User: The target is the HP domain of human dematin.

Target sequence: VLEQKIYPYEMLVVTNKGRTKLPPGVDRMRLERHLSAEDFSRVFAMSPEEFGKLALWKRNELKKKASLF

Starting antibody Fv, numbered sequentially along each chain: VH: EVQLVESGGGLVQPGGSLRLSCAASGFTFRGFQMNWVRQAPGKGLEWVGEIDPDSDDPTTHYAESVKGRFTISRDDSKNSLYLQMNSLKTEDTAVYYCARRPYYDDLSGSYYYKMDPWGQGTTVTVSS VL: DIVMTQTPLSLSVTPGQPASISCKSSQSLVSEFYGTRLNWVLQKPGQSPQRLIYEATKRDSGVPDRFSGSGSGTDFTLKISRVEAEDVGVYYCMQLYDLSTFGQGTKLEIK

Predicted structure:
Amino acid sequence: VLEQKIYPYEMLVVTNKGRTKLPPGVDRMRLERHLSAEDFSRVFAMSPEEFGKLALWKRNELKKKASLF
Amino acid sequence: EVQLVESGGGLVQPGGSLRLSCAASGFTFRGFQMNWVRQAPGKGLEWVGEIDPDSDDPTTHYAESVKGRFTISRDDSKNSLYLQMNSLKTEDTAVYYCARRPYYDDLSGSYYYKMDPWGQGTTVTVSS
Amino acid sequence: DIVMTQTPLSLSVTPGQPASISCKSSQSLVSEFYGTRLNWVLQKPGQSPQRLIYEATKRDSGVPDRFSGSGSGTDFTLKISRVEAEDVGVYYCMQLYDLSTFGQGTKLEIK
């Protein structure tokens, strides 16, 4: 059973040359899955369903722009 | 040395099913997006679909010509990629190749990978 | 779907002479962080496809420098400065921007 802990966007942001210390239980490959629905919509301007339809590189590009990659 | 080896091809009747396998070695399989490409006899290359590097709930995408009939899966513990082909049609006759896609790794913060290897192919023939 | 159009579809070249293959996409293949989403792939007779050029202009490891890729956006060119006998085969452009699609292929032969 996979449990996804939700964190405020600001706690998931990677802001330096190395990795920022992330909260417990975070999947480093899928930081966006730890966003609330509100934060997801604000950050990406699309639903999680729309996001999942994008090619991997496009999802990674959007995450990179949002400092979630 | 990076290797991809396809298997599971054969002769099957229309409406039948086959499961293709791709055995990977020489790289960290779980970290890569993988895809299937096919080539009908005397024809060009056609992309079939892709699967993300996420064994827990990997996202897949398919060409319209196979959507709903083909399913891509992976087993990272066995370094293996699979293509389940159902409701096969004569137009699915082709050599099927597995291929690795470039890796976009958040651990390295990097975009590139220099190689994009292809397997040697396995032949699927769909005929009455 | 992104349509990839190659010209010419067949090319017969005297050894030592240049060759040029055009590929046009129905939309831009440019990304902000991951380069131009276009590869050139060669399939030699009886062999599996192999990547030659990635990100429109970058040669894969082991590819001779007589191969060069150019272009961005929607118009791309693969050039071989001096064709050799080992260069025979079918050349495909391949977009990796949205799903993947290939051009029709350009068969290169030696005359």

Model: All structures and binding effects here are computational predictions, not experimental measurements.

User: Is the light-chain F33Y mutant worth synthesizing if my goal is tighter binding?

Model: No, it is predicted to bind worse. In CDR-L1, F33 lies against target E61, K64 and K65, and its backbone hydrogen-bonds to E61. Tyrosine adds only a hydroxyl, but the mutant cannot be placed reliably, so the cause is unclear.

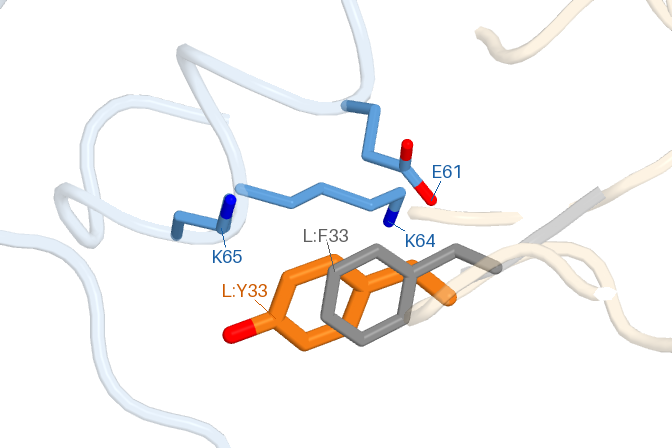
Light-chain F33Y near target E61, K64 and K65, with the old side chain gray, the new one orange and target residues blue. These views use one predicted model apiece and draw its polar contacts as dashes; the discussion ignores those that don't recur across predictions.

User: Would light-chain E32N hurt how this binder sticks to the target?

Model: No real effect is predicted. Asparagine keeps this CDR-L1 position's contacts with target E61 but, being neutral, loses the salt bridge to target K65, which therefore seems dispensable. The starting design remains the incumbent.

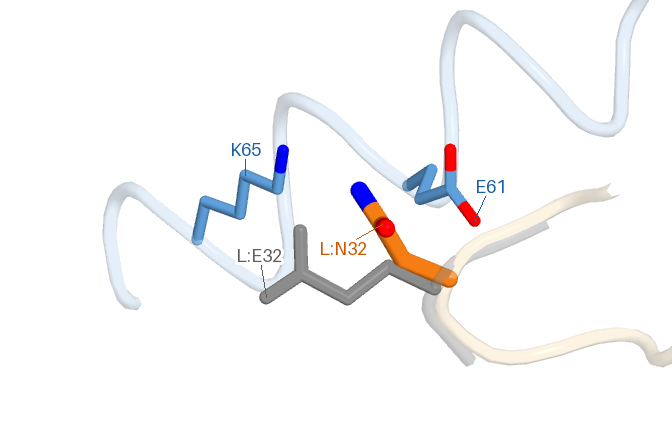
Light-chain E32N beside target E61 and K65.

User: Tell me whether heavy-chain D52I gains or loses affinity.

Model: Neither; predicted affinity is about unchanged. This CDR-H2 position trades a salt bridge with target R59 for nonpolar contact with A55, still touching L56. Heavy-chain D54 picks up target R59 and R33, which may compensate.

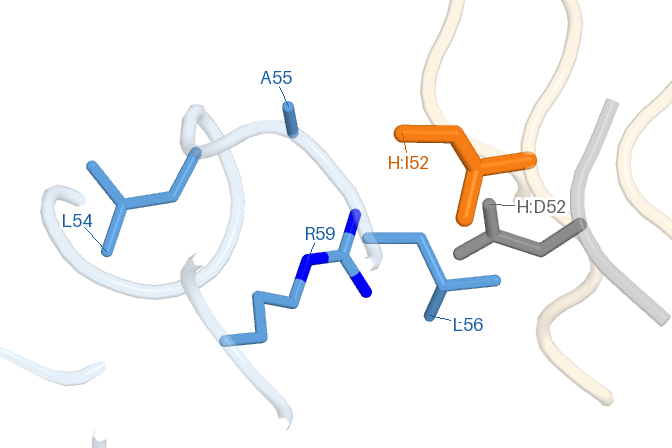
Heavy-chain D52I among target L54, A55, L56 and R59.

User: Is heavy-chain D57E worth making?

Model: Probably not; modelled binding looks unchanged. Either acid only grazes the target from CDR-H2, aspartate at R30 and R33, glutamate at V1 and R33.

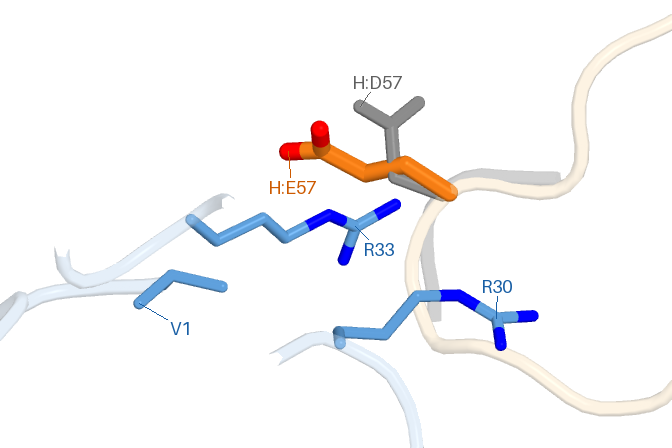
Heavy-chain D57E with target V1, R30 and R33.

User: Would heavy-chain T59Y hurt binding?

Model: No, it is predicted to help, and it becomes the incumbent. Threonine in CDR-H2 touches target R59, while the larger tyrosine also reaches G52, plausibly covering surface that glycine leaves open. In CDR-H3, Y111 and the G109 backbone gain hydrogen bonds to target N60 and K64, respectively.

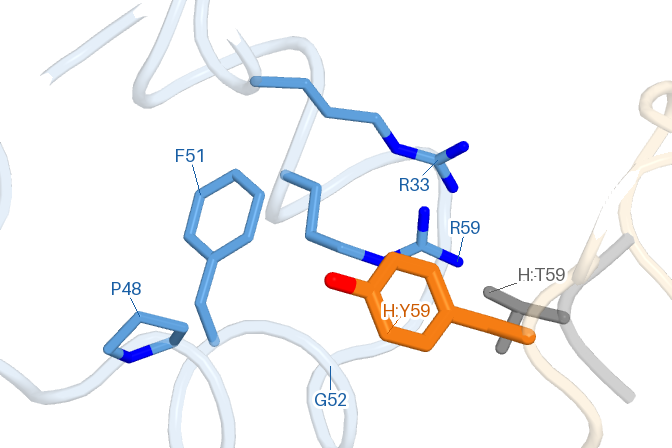
Heavy-chain T59Y with target F51, G52 and R59.

User: Does light-chain Y97F gain or lose affinity?

Model: Neither, by prediction. Both rings in CDR-L3 rest against target W57 and K58 with the same backbone hydrogen bonds, so the hydroxyl appears unnecessary.

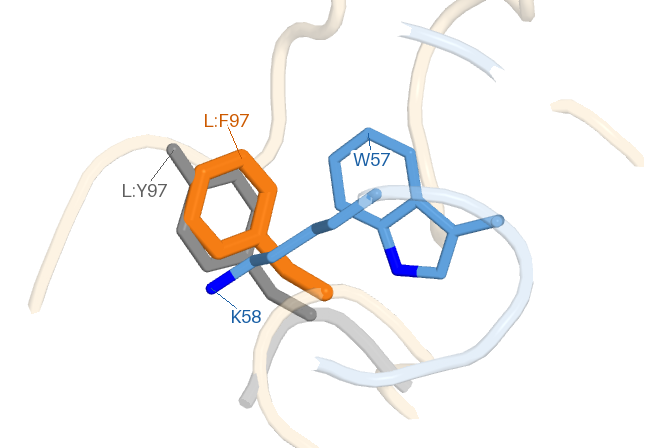
Light-chain Y97F beside target W57 and K58.

User: Is heavy-chain Y104G worth synthesizing?

Model: No, it is expected to bind worse. Y104 in CDR-H3 leans on target N60, whereas glycine makes no lasting contact. Heavy-chain G109 and Y111 also lose contacts with target K64, W57 and N60, suggesting that the side chain helps position the loop.

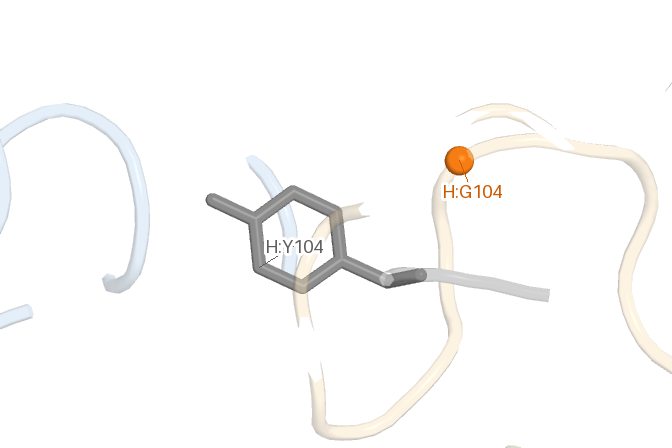
Heavy-chain Y104G, with the old binder overlaid on the new pose and no target residue near enough to draw.

User: Would light-chain Y97M hurt?

Model: Yes, it is predicted to hurt. Methionine still touches target W57 but loses the packing against K58 and the backbone hydrogen bonds to both. Since phenylalanine preserves these, an aromatic ring probably seats this loop better than a flexible chain.

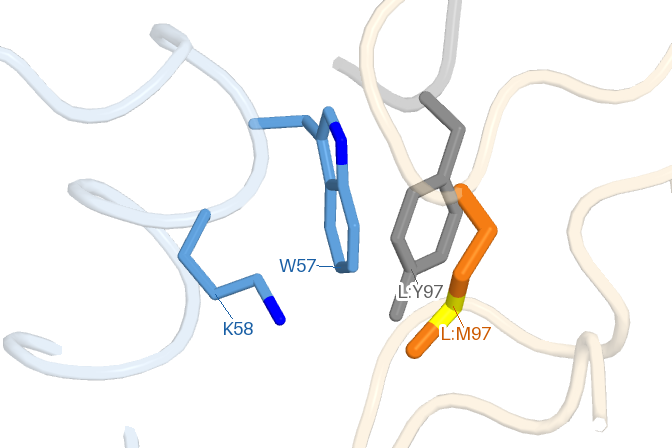
Light-chain Y97M beside target W57 and K58.

User: Tell me whether heavy-chain Q33E gains or loses affinity.

Model: It gains predicted affinity and joins T59Y in the incumbent. Either CDR-H1 residue touches target L56, so the contacts don't explain the gain. A negative charge may suit this lysine- and arginine-rich face of the target.

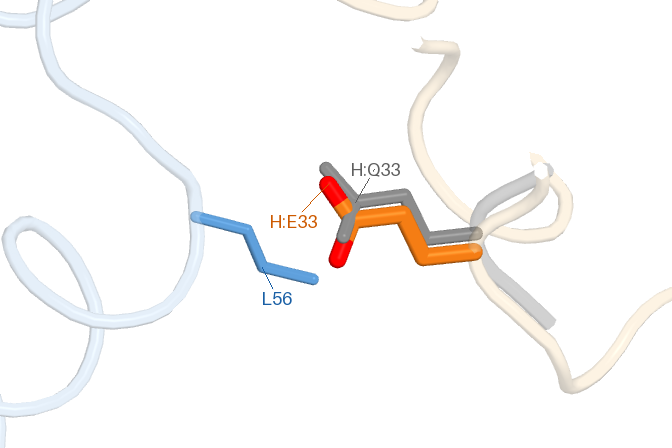
Heavy-chain Q33E next to target L56.

User: Is heavy-chain Y104L worth making for tighter binding?

Model: Probably not; computed binding is about the same. Packing shifts from target N60 to W57, and heavy-chain D105 engages target N60, K64 and F69. Possibly offsetting this, heavy-chain H61 loses hydrogen bonds to the target backbone, and heavy-chain D106 loses its salt bridge to target R28.

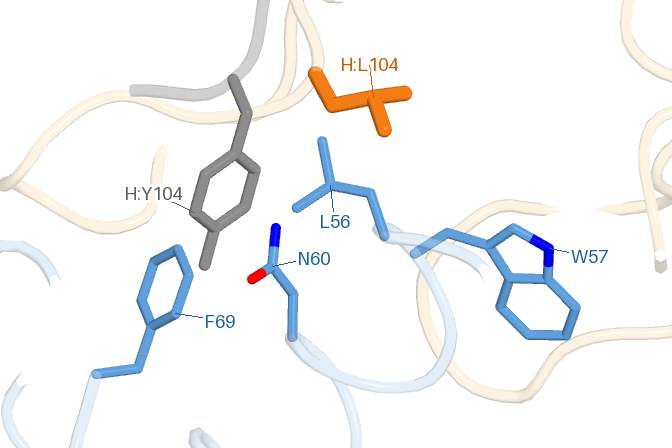
Heavy-chain Y104L with target L56, W57, N60 and F69.

User: Would heavy-chain L107T and G109I with light-chain S31M hurt?

Model: Yes, predicted binding is far worse. In the incumbent's CDR-H3, L107 only skims the target and the G109 backbone hydrogen-bonds to target K64, while light-chain S31 sits against target W57. The mutant has no dependable pose. Extra bulk at either small residue could disrupt the fit, but no substitution can be singled out.

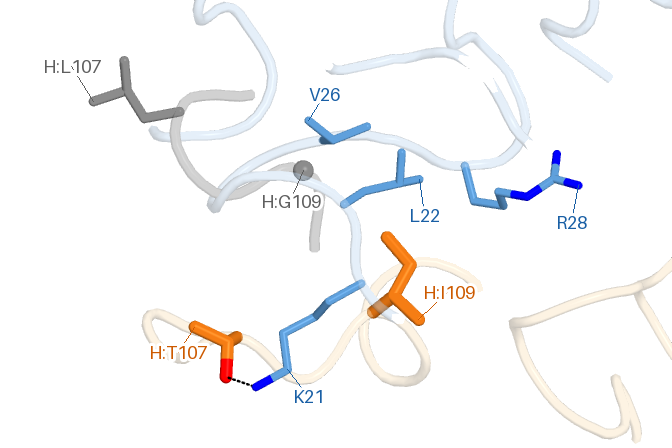
Heavy-chain G109I and L107T near target K21, L22, V26 and R28, with the old binder overlaid on the new pose.

User: Does combining heavy-chain G31K, Y104L and D105G gain or lose affinity?

Model: It gains slightly in predicted affinity, and all three enter the incumbent. Where tyrosine touches target N60, L104 meets the hydrophobic L56 and W57 and hydrogen-bonds to N60 through its backbone. Position 105 goes from no stable contact to brushing target F69, and position 31 in CDR-H1 has none either way. Y104L alone is neutral, so the credit belongs to the combination.

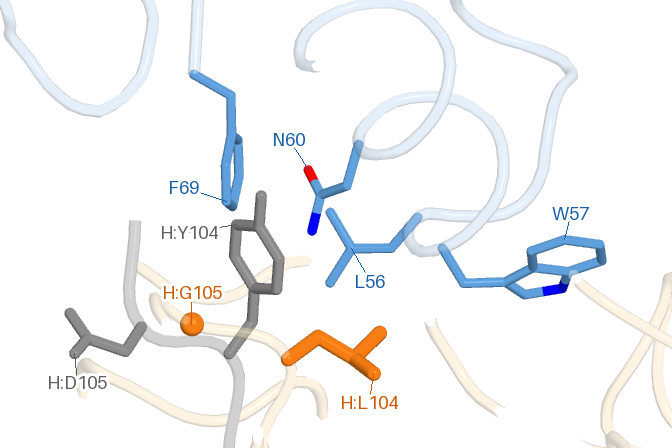
Heavy-chain Y104L and D105G with target L56, W57, N60 and F69.

User: Is a mutant with heavy-chain F29L, Y59T and L104I worth synthesizing?

Model: No, it is predicted to bind far worse. T59 gives up target G52, and I104 gives up target L56 while keeping W57 and N60. Position 29 in CDR-H1 has no consistent target contact before or after. The lost packing is a plausible cause, though the three effects cannot be separated.

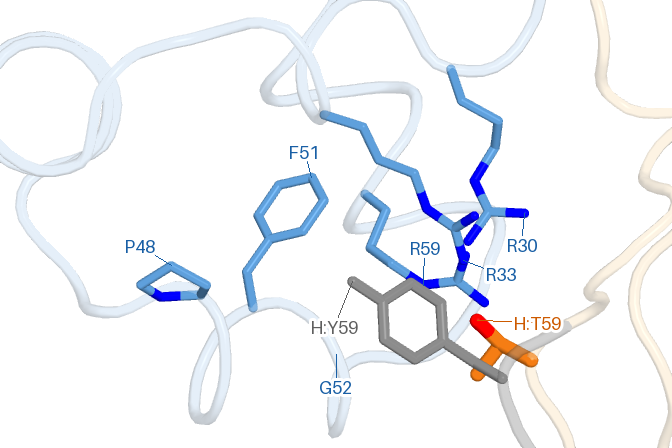
Heavy-chain Y59T with target R30, R33, G52 and R59.

User: Would heavy-chain D52Y hurt?

Model: Yes, it is predicted to hurt badly. Tyrosine replaces the salt bridge to target R59 with packing against L54, A55 and R59 and hydrogen bonds to the L54 and A55 backbone. However, heavy-chain E33 loses target L56 and heavy-chain Y59 loses target R59, so the ring may displace its neighbours.

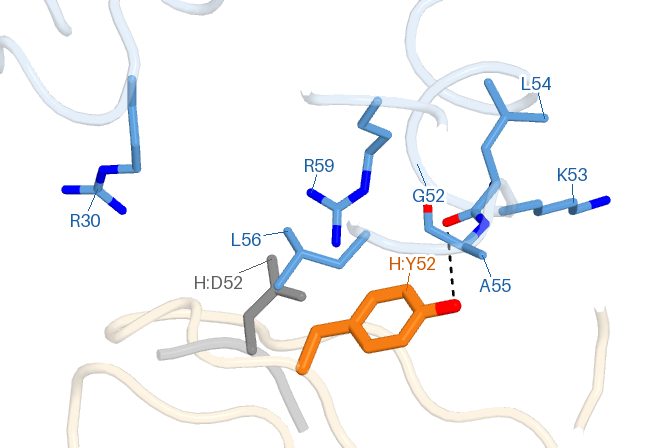
Heavy-chain D52Y among target L54, A55, L56 and R59.

User: Tell me whether heavy-chain D57G, Y59T and L107G together gain or lose affinity.

Model: They lose a great deal of predicted affinity. G57 lacks the aspartate's backbone hydrogen bond to target R33, and T59 scarcely reaches the target G52 and R59 that tyrosine covers. Position 107 goes from no stable contact to glancing ones. Y59T is again a suspect, but the glycines could also loosen their loops.

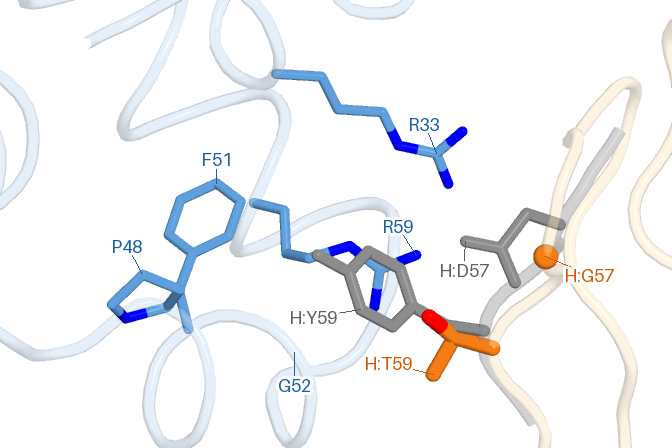
Heavy-chain Y59T and D57G with target R33, G52 and R59.

User: Is heavy-chain D52E worth making?

Model: No, it is expected to bind far worse. Glutamate keeps the salt bridge to target R59 and adds one to R30, while light-chain D98 gains one to target K58. These contacts don't explain the loss, although the longer side chain may fit poorly.

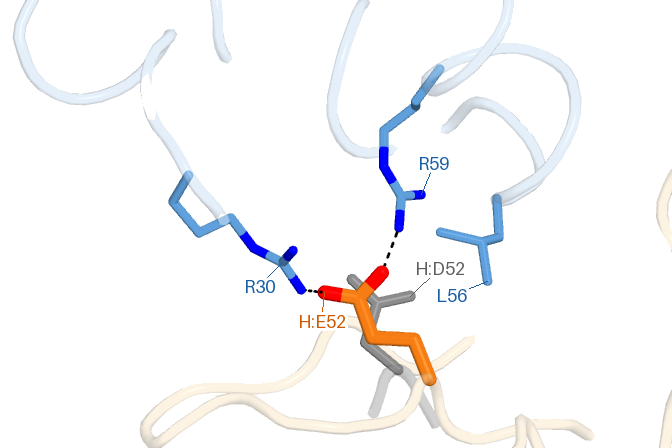
Heavy-chain D52E with target R30, L56 and R59.

User: Would heavy-chain D56E and Y59E with light-chain E32N hurt?

Model: No real effect is predicted. Heavy-chain E59 spans target G52 and R59 as tyrosine does, hinting that reach matters more than aromaticity. Heavy-chain position 56, previously without stable contact, just brushes target L2. Light-chain N32 sheds both the salt bridge to target K65 and a like-charge approach to E61, which may cancel.

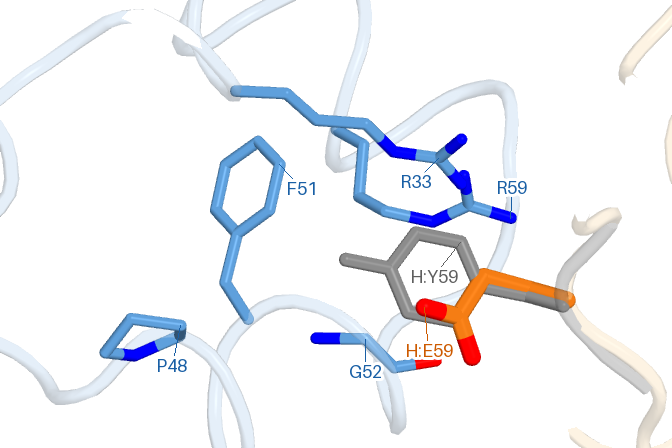
Heavy-chain Y59E with target R33, G52 and R59.

User: Does heavy-chain L104S gain or lose affinity?

Model: It loses predicted affinity. The small, polar serine keeps the backbone hydrogen bond to target N60 but forfeits leucine's packing against L56 and W57, suggesting that the backbone bond alone is not enough.

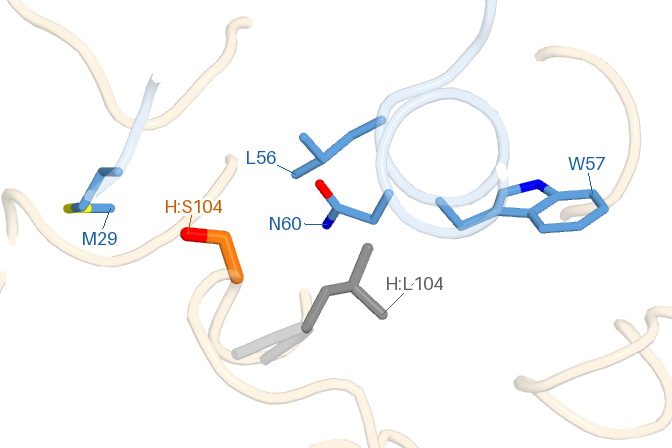
Heavy-chain L104S with target M29, L56, W57 and N60.

User: Which design is best overall?

Model: The incumbent carrying heavy-chain G31K, Q33E, T59Y, Y104L and D105G, with the light chain unchanged. It is predicted to bind far better than the starting design, with moderate confidence in the modelled interface.

Final sequence: VH: EVQLVESGGGLVQPGGSLRLSCAASGFTFRKFEMNWVRQAPGKGLEWVGEIDPDSDDPYTHYAESVKGRFTISRDDSKNSLYLQMNSLKTEDTAVYYCARRPYLGDLSGSYYYKMDPWGQGTTVTVSS VL: DIVMTQTPLSLSVTPGQPASISCKSSQSLVSEFYGTRLNWVLQKPGQSPQRLIYEATKRDSGVPDRFSGSGSGTDFTLKISRVEAEDVGVYYCMQLYDLSTFGQGTKLEIK

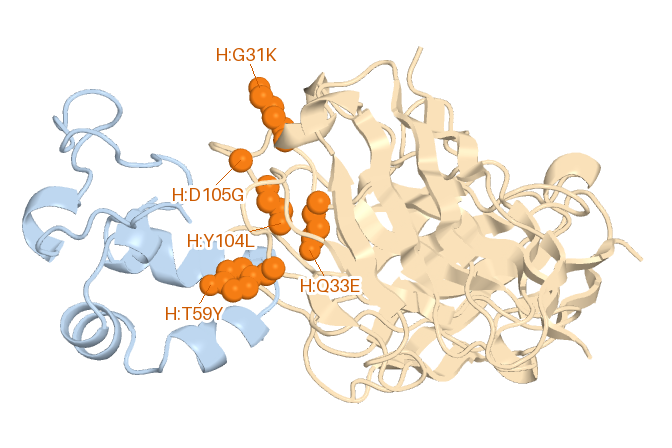
The final complex, with the target pale blue, the binder pale orange and side chains that differ from the start as orange spheres.

User: What does this target want from a binder?

Model: The predictions favor hydrophobic packing around target L56 and W57, supported by polar contacts along the same helix. On the light chain, S31, Y34, R37, L96 and Y97 surround target W57. Light-chain position 97 does best with an aromatic ring, and light-chain position 33 with phenylalanine rather than tyrosine.

On the heavy chain, they favor glutamate at 33, a substantial hydrophobic side chain such as leucine or tyrosine at 104, and enough length at 59 to span target G52 and R59. Tyrosine is best supported there, with glutamate tolerated in one combination. Heavy-chain position 52 suits a compact residue: aspartate pairs with target R59, and isoleucine is tolerated in the starting design.

The predictions argue against glutamate or tyrosine at heavy-chain 52, threonine at heavy-chain 59, glycine or serine at heavy-chain 104, and methionine at light-chain 97. Although this target surface is rich in positive charge, extra salt bridges do not reliably improve predicted binding, so preserving the close fit appears to come first.